# Mutating a nanobody against a Roadblock/LAMTOR2 domain protein

The target is a bacterial Roadblock/LAMTOR2 domain-containing protein: MEKIQQILKNLSQELPGYVAGAIVEGEEGLTVVEERKVPDIDVQISAAYSVESLKFQERIVSSLNSSDKPKFILSISNNYLIITQPINNSNFYLHIITNREKSSLGIIIALLSRYEQILNKAISDWVL

The starting nanobody, numbered sequentially along its chain, is: EVQLVESGGGLVQAGGSLRLSCVASGISSDTDGVAWYRQPPGNERDWVATIVDDIILYADSVKGRFTVSRDNAKNTLYLQMNSLEPEDTATYYCWDINNVIWGQGTLVTVSS

Predicted complex (target, then binder):
Amino acid sequence: MEKIQQILKNLSQELPGYVAGAIVEGEEGLTVVEERKVPDIDVQISAAYSVESLKFQERIVSSLNSSDKPKFILSISNNYLIITQPINNSNFYLHIITNREKSSLGIIIALLSRYEQILNKAISDWVL
Amino acid sequence: EVQLVESGGGLVQAGGSLRLSCVASGISSDTDGVAWYRQPPGNERDWVATIVDDIILYADSVKGRFTVSRDNAKNTLYLQMNSLEPEDTATYYCWDINNVIWGQGTLVTVSS
Repeated sequence: MEKIQQILKNLSQELPGYVAGAIVEGEEGLTVVEERKVPDIDVQISAAYSVESLKFQERIVSSLNSSDKPKFILSISNNYLIITQPINNSNFYLHIITNREKSSLGIIIALLSRYEQILNKAISDWVL
Repeated sequence: EVQLVESGGGLVQAGGSLRLSCVASGISSDTDGVAWYRQPPGNERDWVATIVDDIILYADSVKGRFTVSRDNAKNTLYLQMNSLEPEDTATYYCWDINNVIWGQGTLVTVSS
């Protein structure tokens, strides 16, 4: 658990525009680890709704191709870019809120690709 | 076993320059997915710069003064620090995202 927290803390410093982030268990949508740069943002609430939204996207994608799965959800608001993605081969999700003005999708995708991989390893070690 | 070894720290006057090295050794080590952090005396570690997928990101406090470069043949990441200020005084660490590992650190002291 400390390793997972340290990984998220490092991501929080490196990702431009980072506001808040969480690792979320997919069965009940419970936040396991969180890191807030903006303490007023309740990332647990946004993470739970975002995991539910991804579950609905799984149903949509499955109706198009029963073996297909969504890669992530991107929500764009006036002020935020919000990404929720599965941590592969696990029942956990990475949920990140960024300030839209200070961030870019290309940088988010590049950095989250690396961090997803090490989170996958760290979660595998923790669960086993 | 993956190891990161920082070097190049020392005492430098304000306005001066210094180049730090981070040498990665061991199985599957490389210089992509590596970051520089620094820990000022009595403070927490602060992010300085990251290289990921050939994208280089800098903390606002060092933009325009610090430059990251790499030599893949030597498996080495460099941090060129110019226009150094006393607030840049810190122990500088490299951190390997892929292996979740820190180096031992190299001390930089900037005197006025």

Every structure and outcome here is computed, so each verdict comes from a prediction rather than a laboratory measurement.

1. With arginine in place of Asp53 in CDR2, the nanobody is expected to be a far weaker binder than the starting design. Asp53 forms a salt bridge with the target's Arg114, whereas the mutant cannot be placed reliably on the target. Swapping an attraction for a repulsion is the likely cause.

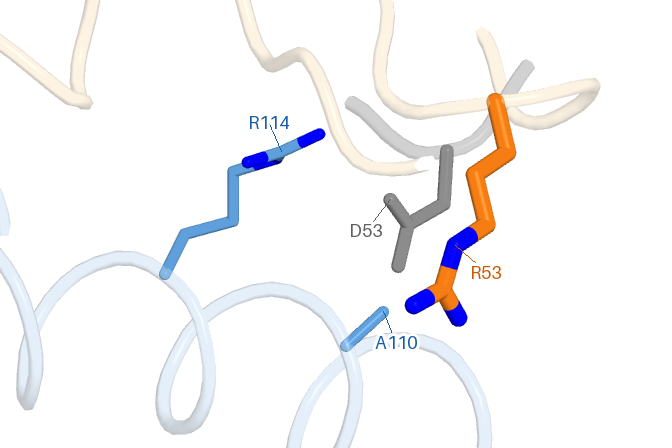
Arginine in place of Asp53 near the target's Ala110 and Arg114, with the old side chain gray, the new one orange and target residues blue. Dashes in these pictures mark polar contacts in a single prediction; a bond that most other predictions lack is treated as absent in the text.

2. Tyrosine in place of Asp53, together with arginine in place of Asn98 in CDR3, makes binding far less likely by the model. Both original residues engage the target's Arg114, Asn98 through a hydrogen bond. No dependable complex emerges, and the two effects cannot be separated, so the starting design stays.

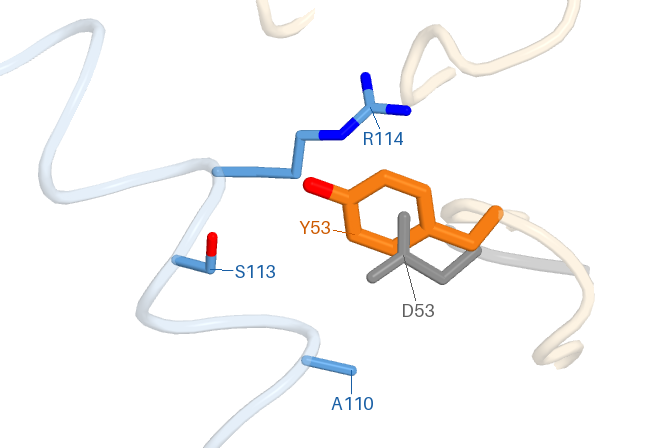
Tyrosine in place of Asp53, overlaid on the earlier pose beside the target's Ala110, Ser113 and Arg114.

3. A mutant with arginine in place of Asp32 in CDR1 and isoleucine in place of Val100 in CDR3 is expected to be a weaker binder. Position 32 trades a salt bridge with the target's Arg114 for a close encounter between positive charges. Ile100 still touches the target's Lys3 and Ile118 but not Ile7. Repulsion is plausible, though either mutation could be responsible.

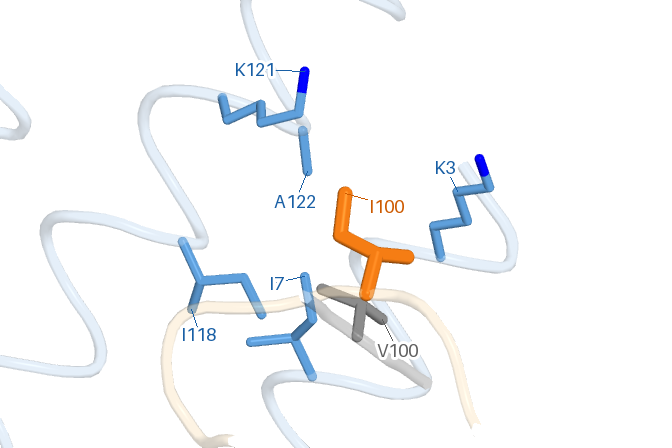
Isoleucine in place of Val100, with the target's Lys3, Ile7 and Ile118.

4. Glutamate in place of Asp30 in CDR1 and aspartate in place of Asn98 give what is expected to be a stronger binder. Position 98 now rests against the target's Arg114 and forms a salt bridge where it had a hydrogen bond, while position 30 makes no lasting contact either way. The nanobody's Trp102 also reaches the target's Asn10, and its Ile97 leaves the target's Ile118. The contacts point toward Asp98 without isolating it, and both mutations carry forward.

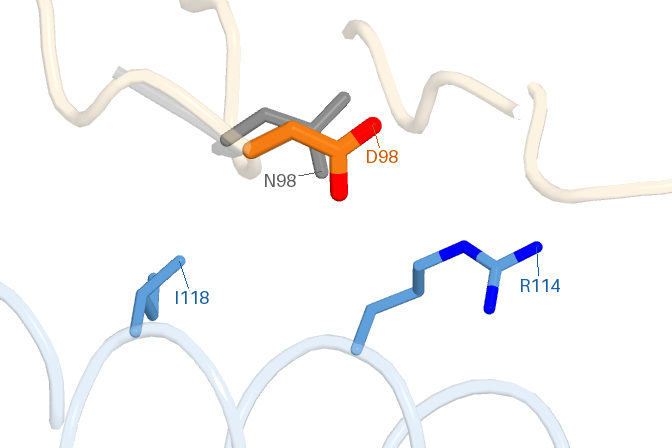
Aspartate in place of Asn98, with the target's Arg114 and Ile118.

5. Isoleucine in place of Thr50 in CDR2 is far less likely to bind, by the model, than the best design so far. Thr50 hydrogen-bonds to the target's Glu14, and the mutant finds no convincing position. Losing the hydroxyl probably leaves that carboxylate facing a greasy side chain.

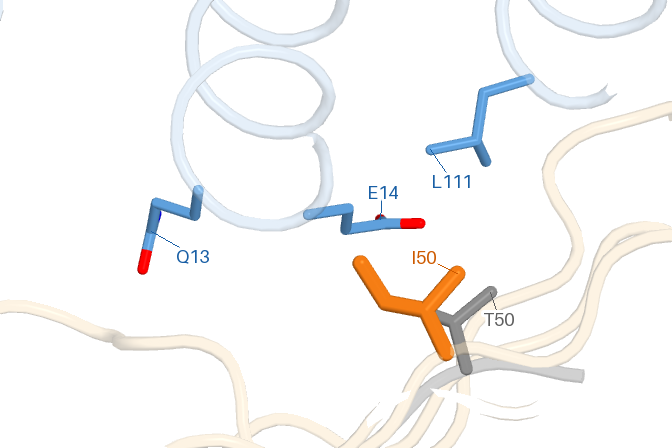
Isoleucine in place of Thr50, overlaid on the earlier pose beside the target's Gln13, Glu14 and Leu111.

6. Combining aspartate in place of Val52 in CDR2 with asparagine in place of Trp95 in CDR3 is expected to give a much weaker binder. Val52 lies against the target's Leu111 and Arg114, while Trp95 touches its Asn10 and hydrogen-bonds to its Tyr115. The mutant's placement is uncertain, perhaps because both mutations remove hydrophobic surface.

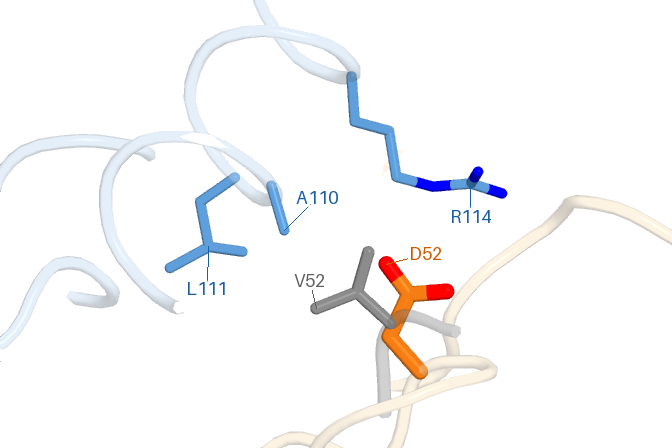
Aspartate in place of Val52, with the target's Ala110, Leu111 and Arg114.

7. With aspartate in place of Thr31 in CDR1, the model finds binding more likely. Thr31 has no consistent partner, but Asp31 makes a backbone hydrogen bond with the target's Arg114. This may reflect a better-seated loop more than the added charge. The mutant becomes the best design so far.

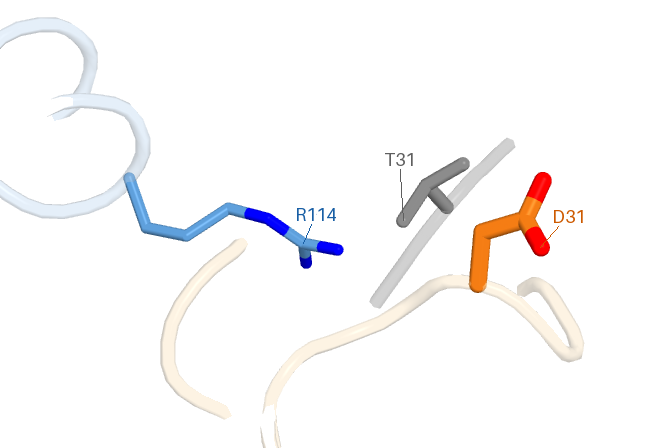
Aspartate in place of Thr31, beside the target's Arg114.

8. Aspartate in place of Gly33, also in CDR1, is expected to make a weaker binder. Glycine only grazes the target's Arg114, whereas aspartate presses against it and forms a salt bridge. However, the nanobody's Asp31 loses its backbone hydrogen bond to that arginine, and Val52 and Asp98 lose their packing against it. The newcomer seems to displace more than it adds.

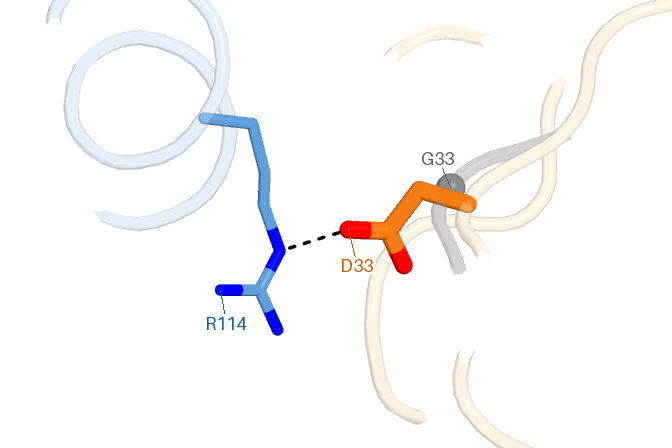
Aspartate in place of Gly33, beside the target's Arg114.

9. Valine in place of Thr50 leaves the nanobody far less likely to bind, by the model, and no trustworthy complex forms. Valine has nearly threonine's shape but cannot hydrogen-bond to the target's Glu14. Together with the isoleucine result, this suggests that the hydroxyl is what matters.

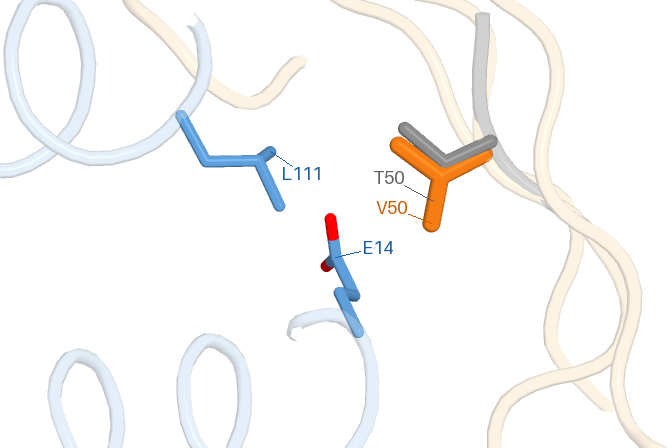
Valine in place of Thr50, overlaid on the earlier pose beside the target's Glu14 and Leu111.

10. The mutant with tyrosine in place of Ile97 in CDR3 is expected to be a weaker binder. Tyrosine keeps the contact with the target's Tyr115, reaches its Ile118 and hydrogen-bonds to its Glu14. Meanwhile, the nanobody's Tyr37, Val52 and Asp98 lose packing against the target's Glu14, Leu111 and Arg114, respectively. The larger ring may unsettle its neighbors.

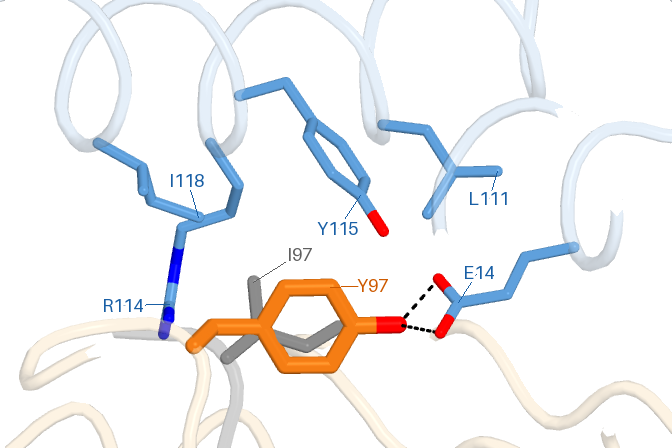
Tyrosine in place of Ile97, with the target's Glu14, Tyr115 and Ile118.

11. Tyrosine in place of Asp53, this time alone, makes binding far less likely by the model. It touches the target's Ala110 and hydrogen-bonds to Ser113, but the salt bridge to Arg114 disappears, as does packing between that arginine and the nanobody's Asp98. Extra packing by Trp95 does not compensate. As with arginine here, the missing negative charge seems decisive.

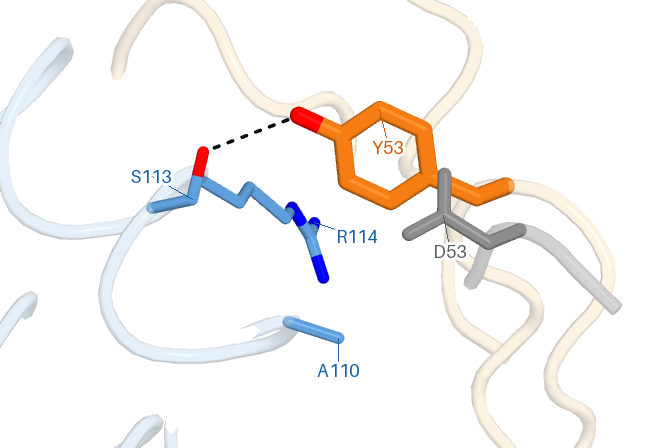
Tyrosine in place of Asp53, with the target's Ala110, Ser113 and Arg114.

12. Alanine in place of Val100 is expected to yield a stronger binder. The smaller side chain lets go of the target's Lys3 but stays on Ile118. Elsewhere, the nanobody's Val52 and Ile97 gain contact with the target's Ala110 and Arg114, respectively, and Trp95 hydrogen-bonds to the target's Tyr115. Less bulk may let the surfaces settle together, and the mutation is kept.

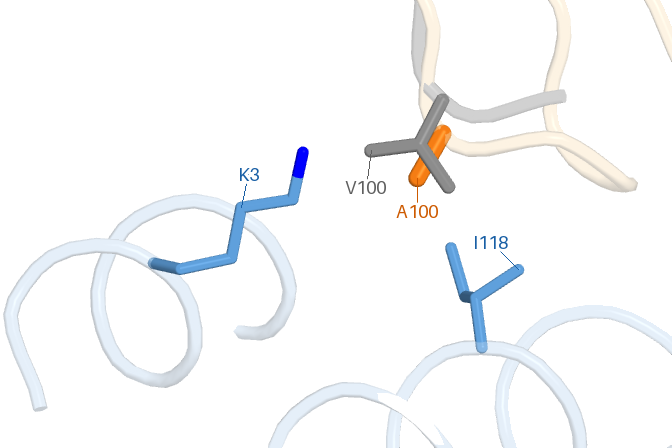
Alanine in place of Val100, with the target's Lys3 and Ile118.

13. With asparagine in place of Asp31, the nanobody is about as likely to bind, by the model. The backbone hydrogen bond with the target's Arg114 survives, although Val52 slips off the target's Ala110. Charge therefore appears unnecessary at position 31, and Asp31 stays.

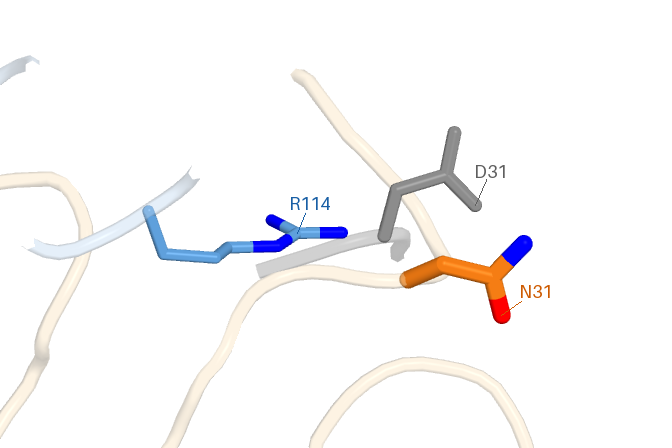
Asparagine in place of Asp31, beside the target's Arg114.

14. Putting arginine in place of Ala35 in CDR1 is expected to produce a far weaker binder. Alanine hardly reaches the target's Glu14, while arginine forms a salt bridge with it but also approaches the target's positive Arg114. The framework's Tyr37 loses its hydrogen bonds to Glu14 and the target's Asn10 backbone. Repulsion and these losses probably outweigh the salt bridges that the nanobody's Asp31 and Asp32 gain with Arg114.

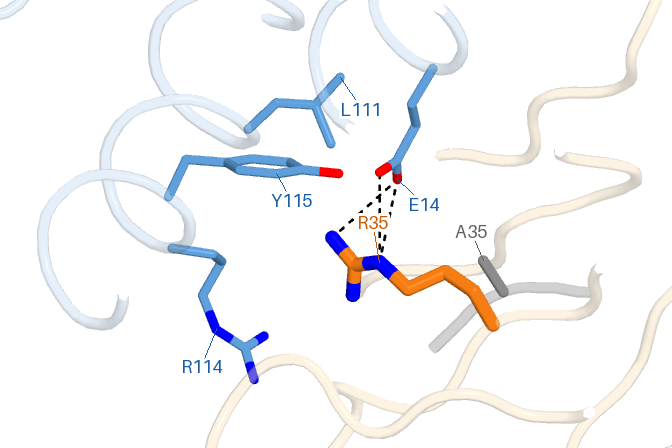
Arginine in place of Ala35, with the target's Glu14 and Arg114.

15. Isoleucine in place of Leu57 in CDR2 is expected to bind about equally well. Both side chains lie against the target's Pro16 and Ile107, a hydrophobic patch that seems to accept either shape. The best design so far keeps leucine.

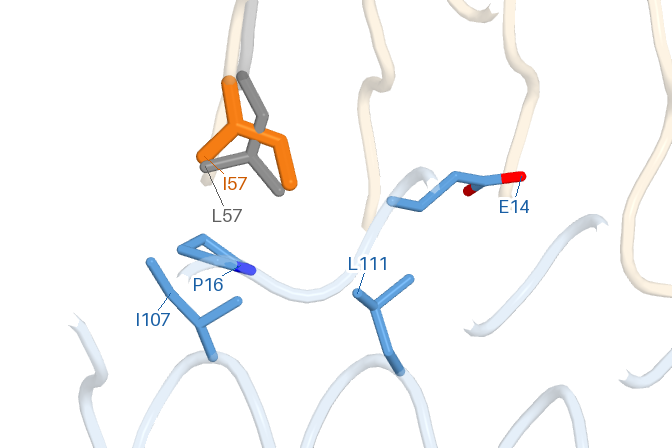
Isoleucine in place of Leu57, with the target's Pro16 and Ile107.

16. Given leucine in place of Asp98, the model finds the nanobody less likely to bind. Leucine still touches the target's Arg114 and also reaches Gln117, but it cannot form the salt bridge. Charge pairing looks more valuable here than added packing.

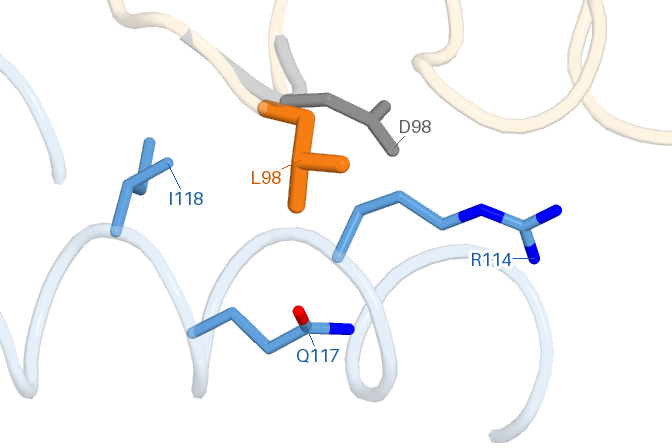
Leucine in place of Asp98, with the target's Arg114, Gln117 and Ile118.

17. Asparagine in place of Ala35, paired with tryptophan in place of Asn99 in CDR3, is expected to make a much weaker binder. The original residues merely brush the target's Glu14 and Ile118, respectively, and the mutant has no reliable placement. Both replacements are larger, but the contacts do not explain the result.

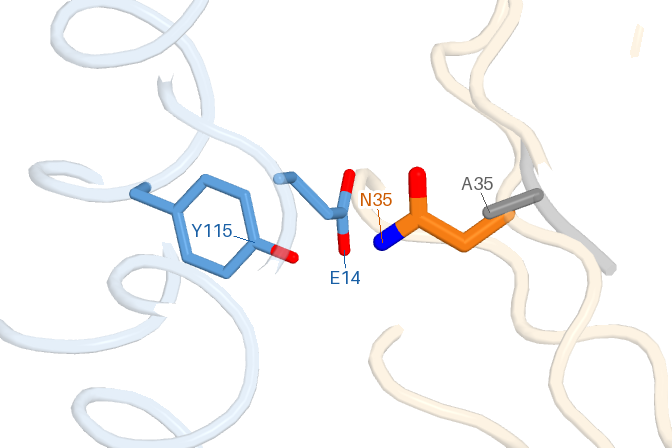
Asparagine in place of Ala35, overlaid on the earlier pose beside the target's Glu14 and Tyr115.

The best design overall is mutant 12, which carries Glu30, Asp31, Asp98 and Ala100. Its interface is confidently predicted, and it is expected to be a far stronger binder than the starting nanobody.

Its sequence is: EVQLVESGGGLVQAGGSLRLSCVASGISSEDDGVAWYRQPPGNERDWVATIVDDIILYADSVKGRFTVSRDNAKNTLYLQMNSLEPEDTATYYCWDIDNAIWGQGTLVTVSS

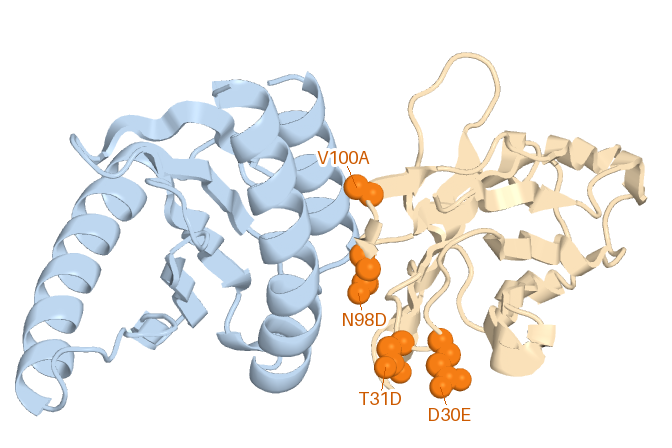
The final complex, with the target pale blue, the nanobody pale orange and side chains that differ from the start as orange spheres.

The predictions favor a binder that surrounds the target's Arg114, with aspartates at 53 and 98, a backbone hydrogen bond at 31, and hydrophobic packing from Val52 and Ile97. At the target's Glu14, they favor the hydroxyls of Thr50 and Tyr37, with a small residue at 35. Leucine or isoleucine suits position 57, and alanine suits 100. The nanobody's Glu44, Trp47, Ile55, Trp95 and Trp102 complete the modelled interface, though none is tested alone.

The predictions disfavor positive charge near the target's Arg114, nonpolar replacements for Thr50, and larger side chains at 33, 35 or 97 that gain a contact while disturbing established ones.